The target is DOPA 4,5-dioxygenase from Amanita muscaria.

Target sequence: MVPSFVVYSSWVNGRQRYIRQAFASILFYIIRDTTLSFPSHTTMSTKPETDLQTVLDSEIKEWHFHIYFHQNNAAEHQAALELRDAVLRLRQDGAFVAVPLFRVNMDPMGPHPVGSYEIWVPSETFASVFSYLCMNRGRLSILVHPLTREELRDHEIRNAWIGPSFPLNLANLPIKSDEIPLQYPSLKLGYSSTAHKMSLEERRKLGDDIEAVLRGEKEAARAPHRDA

Starting nanobody binder, numbered sequentially along the chain: EVQLVESGGGVVQPGRSLRLSCAASGFTISDYNMHWVRQAPGKGLEWIGNIGRGGITDYNPSLKSLVTISRDDSTNTLYLQMNSLRAEDTAIYYCARLHSHSPSPEQLEQGKYWGKGTLVTVSS

Co-folded model of the target and the binder:
Amino acid sequence: MVPSFVVYSSWVNGRQRYIRQAFASILFYIIRDTTLSFPSHTTMSTKPETDLQTVLDSEIKEWHFHIYFHQNNAAEHQAALELRDAVLRLRQDGAFVAVPLFRVNMDPMGPHPVGSYEIWVPSETFASVFSYLCMNRGRLSILVHPLTREELRDHEIRNAWIGPSFPLNLANLPIKSDEIPLQYPSLKLGYSSTAHKMSLEERRKLGDDIEAVLRGEKEAARAPHRDA
Amino acid sequence: EVQLVESGGGVVQPGRSLRLSCAASGFTISDYNMHWVRQAPGKGLEWIGNIGRGGITDYNPSLKSLVTISRDDSTNTLYLQMNSLRAEDTAIYYCARLHSHSPSPEQLEQGKYWGKGTLVTVSS
Repeated sequence: MVPSFVVYSSWVNGRQRYIRQAFASILFYIIRDTTLSFPSHTTMSTKPETDLQTVLDSEIKEWHFHIYFHQNNAAEHQAALELRDAVLRLRQDGAFVAVPLFRVNMDPMGPHPVGSYEIWVPSETFASVFSYLCMNRGRLSILVHPLTREELRDHEIRNAWIGPSFPLNLANLPIKSDEIPLQYPSLKLGYSSTAHKMSLEERRKLGDDIEAVLRGEKEAARAPHRDA
Repeated sequence: EVQLVESGGGVVQPGRSLRLSCAASGFTISDYNMHWVRQAPGKGLEWIGNIGRGGITDYNPSLKSLVTISRDDSTNTLYLQMNSLRAEDTAIYYCARLHSHSPSPEQLEQGKYWGKGTLVTVSS
């Protein structure tokens, strides 16, 4: 049988290392990430960020879902595999984009304390995949985390769980990478998307239109008044 | 400048052991996940395992009983110990600094920090 690690079967040495076309996009993200950067002089500010450009520049566009199962429990292991097959069938049928890794870990690996497998999900279909997993995970726990340059923080404080959480082995994770790791840039989704993006002016118009509609709603909270 | 230089390859008889080294410069090896990867003739890249920032190792399950990864922080050097070598272990062995503890195929394509490799030939 082929090993369950897809990583080994798809690499062609040398030639694939020369694919640098995403590098300009990665360099752009690195420059922008440096301006939004990890603060070396941590302040105790807890105020939510409200600068629109800053929020948009830091938008998360790719996510991991890790499906956990107790590997010595045959029923859980089978349920985890059936869930992966269902995701694959639904991707094939056009329900969403989701890319389970071929590798299924039957032992703890990296931060994952039990059996697990990873599903990569671009922001374009995040809501569809999240909704599907909420409805169909059965008893399995699912870790959801963003993909940024800060792998440790992504797992530690930026995560979410569908179902009961597990303690993760965080000591082995890198704190920060030089660039956002791209998994499937050839799909042209997430951080590799070429889709048209709304300008700040277009976003302001959308916001004004939404506020105009909501002014007629008695129960809707109003946006705070802008200060002079 | 980040550099990784593998050494310790050569011709070895089946059943023997071999230890590969990877000297790192331009960065502190213990701050990163460091990986060993190999490529047999005519085959794709095969992940061997890693040693993470906390010093914990993870291995390709098919190789777990045959290999041990370690590092020496005082010399900034990564090691791969291979035991009970077989003809199918003939490959170029690379050390790498990769972005993820579990790199996808496309993440390996994007890797910037690889050594040039050291050839291990297992033959009688």

All structures and binding outcomes come from computed models of the complex and their interface scores, not from measurement.

The first variant is R53L+G54S+P103F, with the starting nanobody as the template. In the binder's CDR2, R53 hydrogen-bonds to the target's L173 backbone and lies against I175, while the G54 backbone bonds to target A171 and N172. P103 in CDR3 has no steady contact. Predicted affinity is about the same, and the template stays. In a shifted pose, L53 meets target N172, L173 and P174, S54 bonds to target N172, and F103 reaches target R103. Contacts lost at binder N33 and I56 may offset these gains.

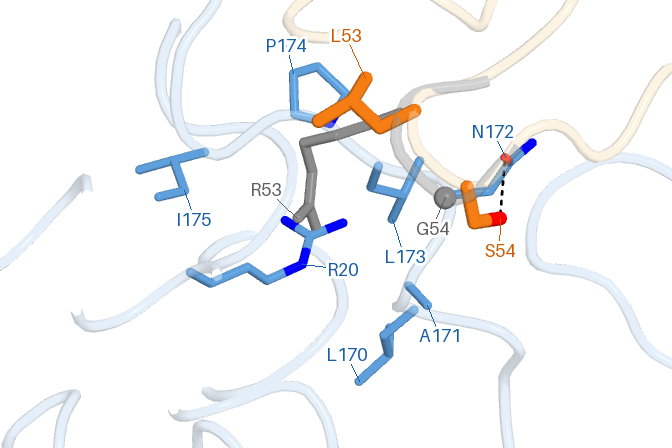
R53L and G54S beside target L170 to I175, with old side chains gray, new ones orange and target residues blue. Only one of the repeated predictions is pictured each time, with dashes for its possible hydrogen bonds; some don't hold up in repeat predictions, and the text doesn't count them.

In D58I+H99K+H101K, the CDR2 residue D58 originally touches target M109 and bonds to the G110 backbone. In CDR3, H99 rests on target E179 and P181, and H101 contacts target G110, P111 and L173 while bonding to E151. The variant is predicted to bind far worse and is dropped. It cannot be placed reliably on the target, and no single change can be blamed.

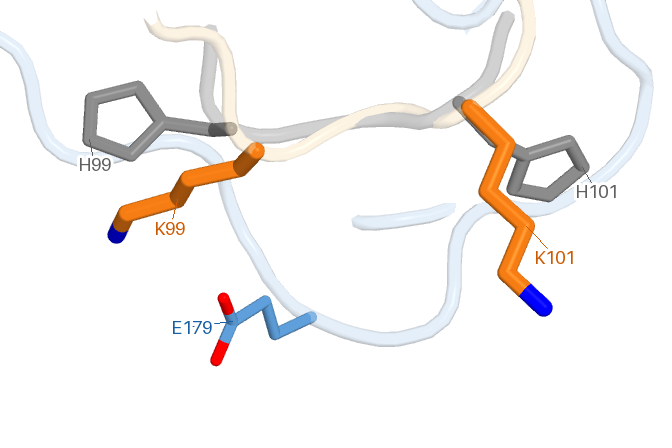
H99K and H101K near target E179, with the old binder laid onto the new pose.

E106W replaces a CDR3 glutamate that lies along target Q183 to P185 and hydrogen-bonds to S186 and the Y184 backbone. The score is essentially unchanged, so E106 remains. As the pose shifts, tryptophan settles against target L182, Q183 and P185, perhaps trading polar bonds for packing of similar value.

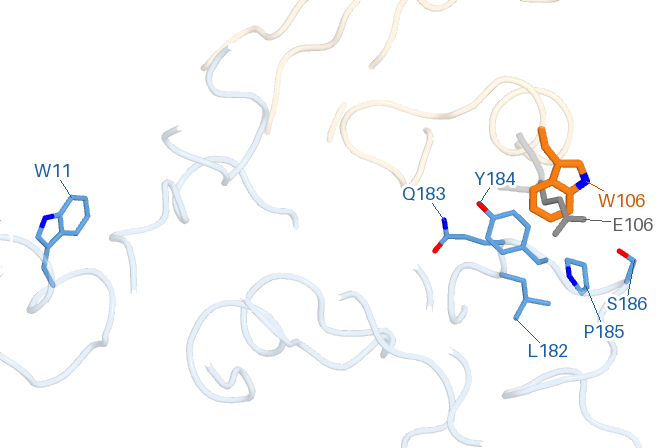
E106W with target W11 and L182 to S186.

G52Q adds a side chain to a CDR2 glycine that only grazes target N172. Predicted affinity is far lower, and glycine is retained. No dependable pose emerges, but glutamine may crowd the neighboring backbone bonds to the target or distort the binder loop.

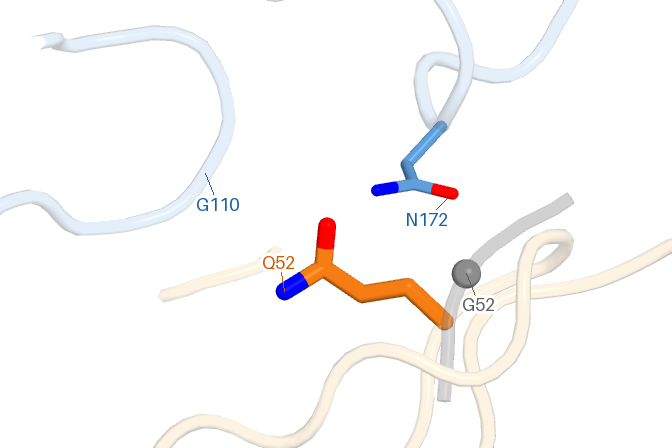
G52Q near target G110 and N172.

S100W alters a CDR3 serine with no consistent target partner. The variant ranks level with the template and is not adopted. Tryptophan contacts target R15 to I19 and Q183 and bonds to the R17 backbone. However, the pose moves and binder N33, H101 and E106 lose contacts, which may cancel the benefit.

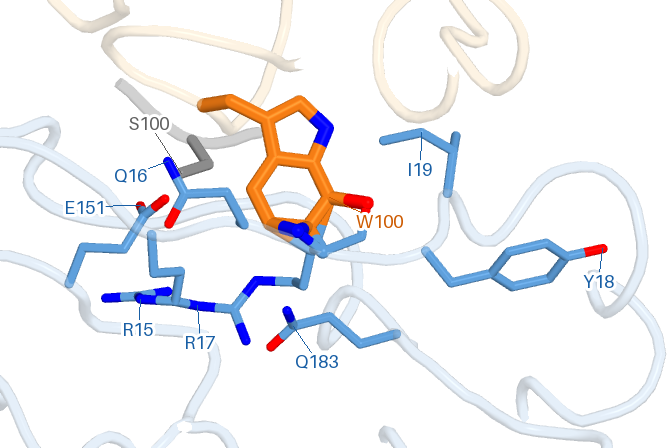
S100W with target R15 to I19, E151 and Q183.

Q110A shortens a CDR3 glutamine that brushes target P185. Predicted binding is similar, leaving the template in place. Alanine only skims target L182 and Q183 in a shifted pose, consistent with a peripheral position.

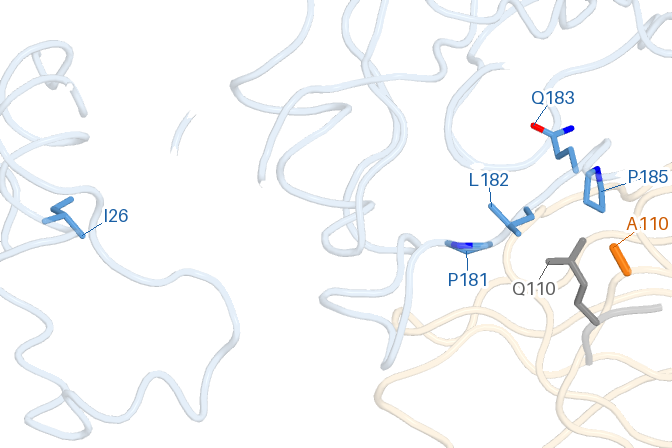
Q110A near target L182, Q183 and P185.

S102A removes the hydroxyl of a CDR3 serine that hydrogen-bonds to target R103. Predicted affinity holds steady, and serine stays. In the adjusted pose, the alanine backbone bonds to target R103, which may make the hydroxyl dispensable.

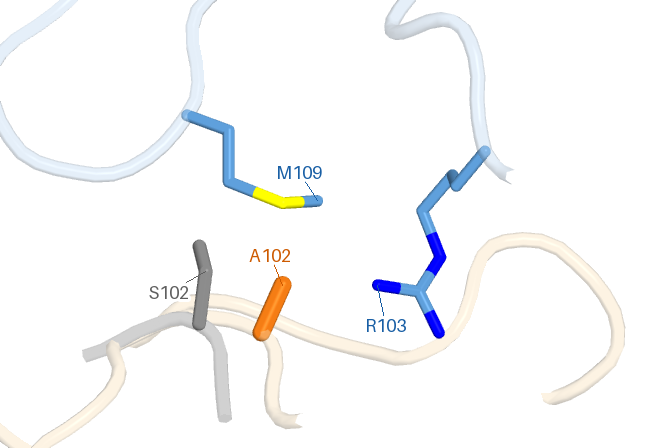
S102A beside target R103 and M109.

Q107T changes a CDR3 glutamine resting against target Q183. This variant is inferior by the score and is set aside. Threonine keeps that contact, but the binder repositions, losing the G54 bond to target A171, I56 packing against target N172 and the S102 bond to target R103. These distant losses probably outweigh the contacts gained elsewhere.

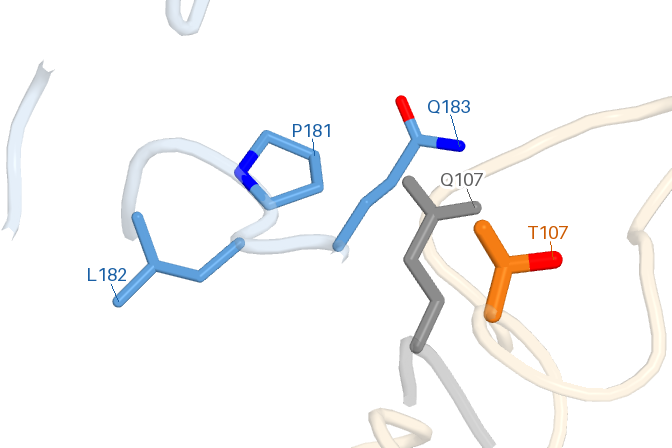
Q107T beside target P181, L182 and Q183.

R53F+H99I+P105Y replaces the binder arginine at target L173 and I175, the histidine at target E179 and P181, and a CDR3 proline that touches target W11 and bonds to it through the backbone. The combination is predicted to bind far worse and is discarded. Its placement is too uncertain for contacts to explain the loss.

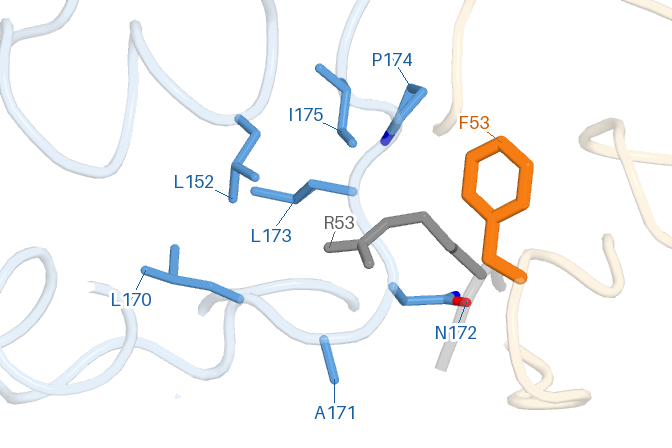
R53F with target L152 and L170 to I175.

H101Y+P105S+E109R lies wholly in CDR3. H101 contacts target G110, P111, E151 and L173, while P105 and E109 both lean on target W11. The variant is predicted to bind better and becomes the template. In a shifted pose, Y101 spans target M109 to H112 and L173 and hydrogen-bonds to H112, whereas S105 and R109 have no lasting contacts. The longer reach of the tyrosine hydroxyl is a plausible contributor, but the effects of the three changes are not separated.

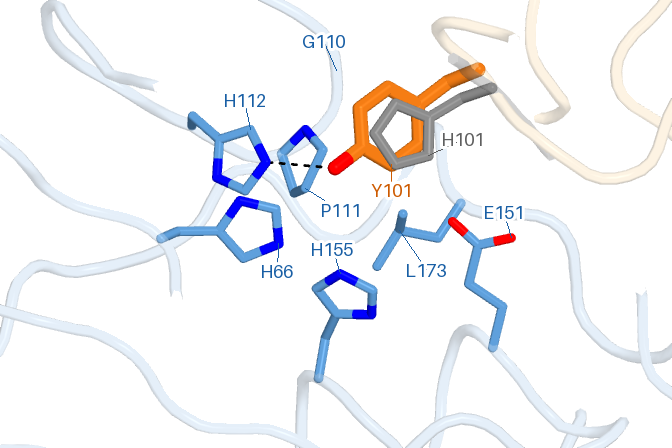
H101Y among target G110 to H112, E151 and L173, with the old binder laid onto the new pose.

D58N+Y101D+Q110A alters binder D58, which engages target M109 and G110, and the tyrosine bonded to target H112. It also removes binder Q110, which now bonds to the target's L182 backbone and touches P185. By the score it is far inferior, and the template is kept. No trustworthy pose results. Disturbing two neighbors of the same target loop may be responsible, though the cause is unresolved.

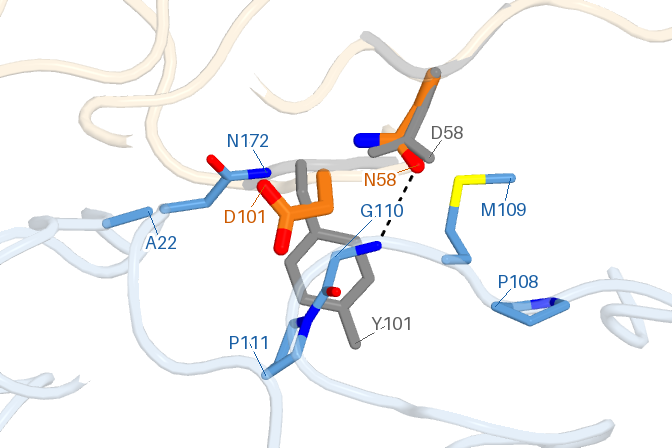
Y101D and D58N near target P108 to P111 and N172, with the old binder laid onto the new pose.

N33Y enlarges a CDR1 asparagine that touches target P174. Predicted affinity is higher, and the change joins the template. Tyrosine contacts both target P174 and N172, and its flat ring probably covers the proline and adjoining loop better than a small amide does.

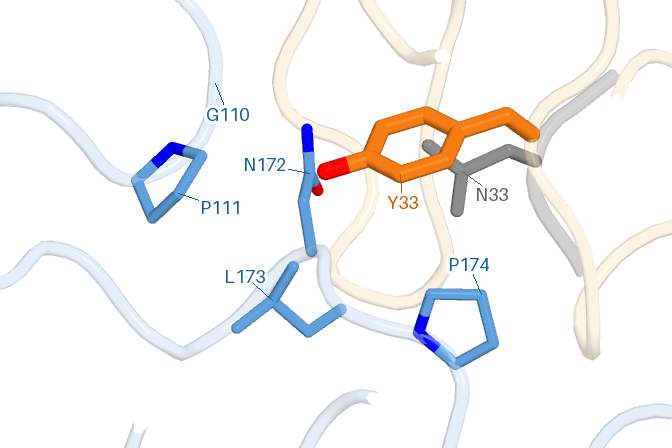
N33Y with target G110, P111 and N172 to P174.

Y101E replaces the binder tyrosine lying against target G110 to H112 and bonded to H112. Predicted binding is about equal, so tyrosine is retained. Glutamate keeps the contact with target P111 and the bond to H112, despite approaching the like charge of target E151. Reaching H112 may matter more than having a ring, although new contacts elsewhere could also compensate.

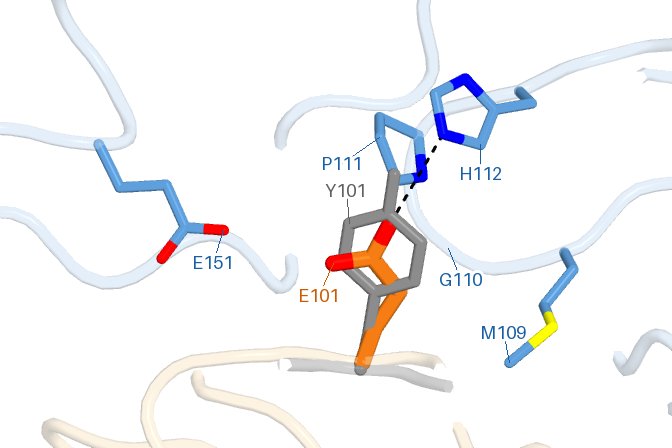
Y101E near target M109 to H112 and E151, with the old binder laid onto the new pose.

I56L exchanges a CDR2 isoleucine that sits against target N172 and bonds to it through the backbone. The variant is slightly superior by the score and is carried forward. Leucine makes the same contacts, so they do not explain the small gain.

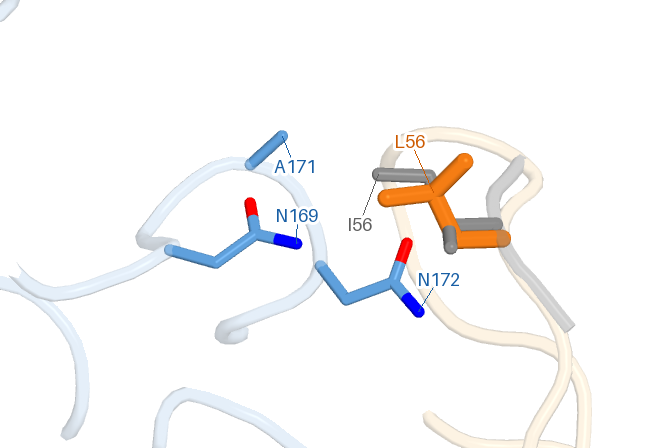
I56L beside target N169, A171 and N172.

The best design overall is N33Y+I56L+H101Y+P105S+E109R. It is predicted to bind far better than the start, with moderate confidence in the modelled interface.

Final sequence: EVQLVESGGGVVQPGRSLRLSCAASGFTISDYYMHWVRQAPGKGLEWIGNIGRGGLTDYNPSLKSLVTISRDDSTNTLYLQMNSLRAEDTAIYYCARLHSYSPSSEQLRQGKYWGKGTLVTVSS

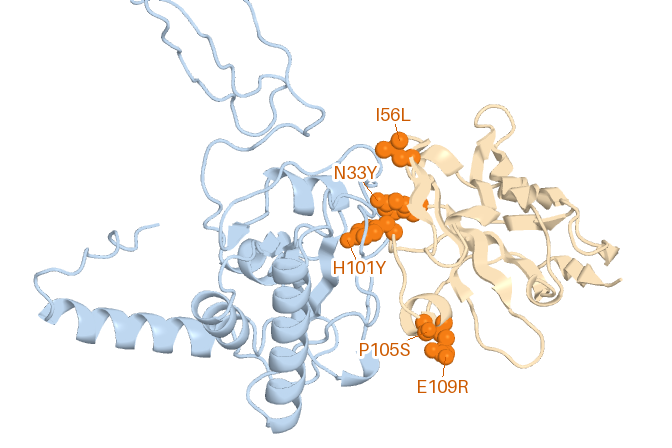
The final complex, with the target pale blue, the binder pale orange and side chains that differ from the start as orange spheres.

The predictions favor a binder that holds two target loops. Along target A171 to I175, they favor tyrosine at binder position 33, glycine at 52 and, slightly, leucine over isoleucine at 56, with the backbone of binder residues 53 to 56 bonding to target N172. Along target M109 to H112, binder D58 bonds to the G110 backbone, and position 101 appears to suit a side chain that can hydrogen-bond to target H112, as tyrosine and glutamate do. Binder R97 and K112 form salt bridges with target D178 and E179, though neither is varied.

The predictions disfavor glutamine at binder position 52 and threonine at 107. Every combination that replaces binder D58 or H99 also fares far worse, so both are safer kept, although neither is tested alone. Tryptophan at 100 or 106 makes new contacts without raising predicted affinity.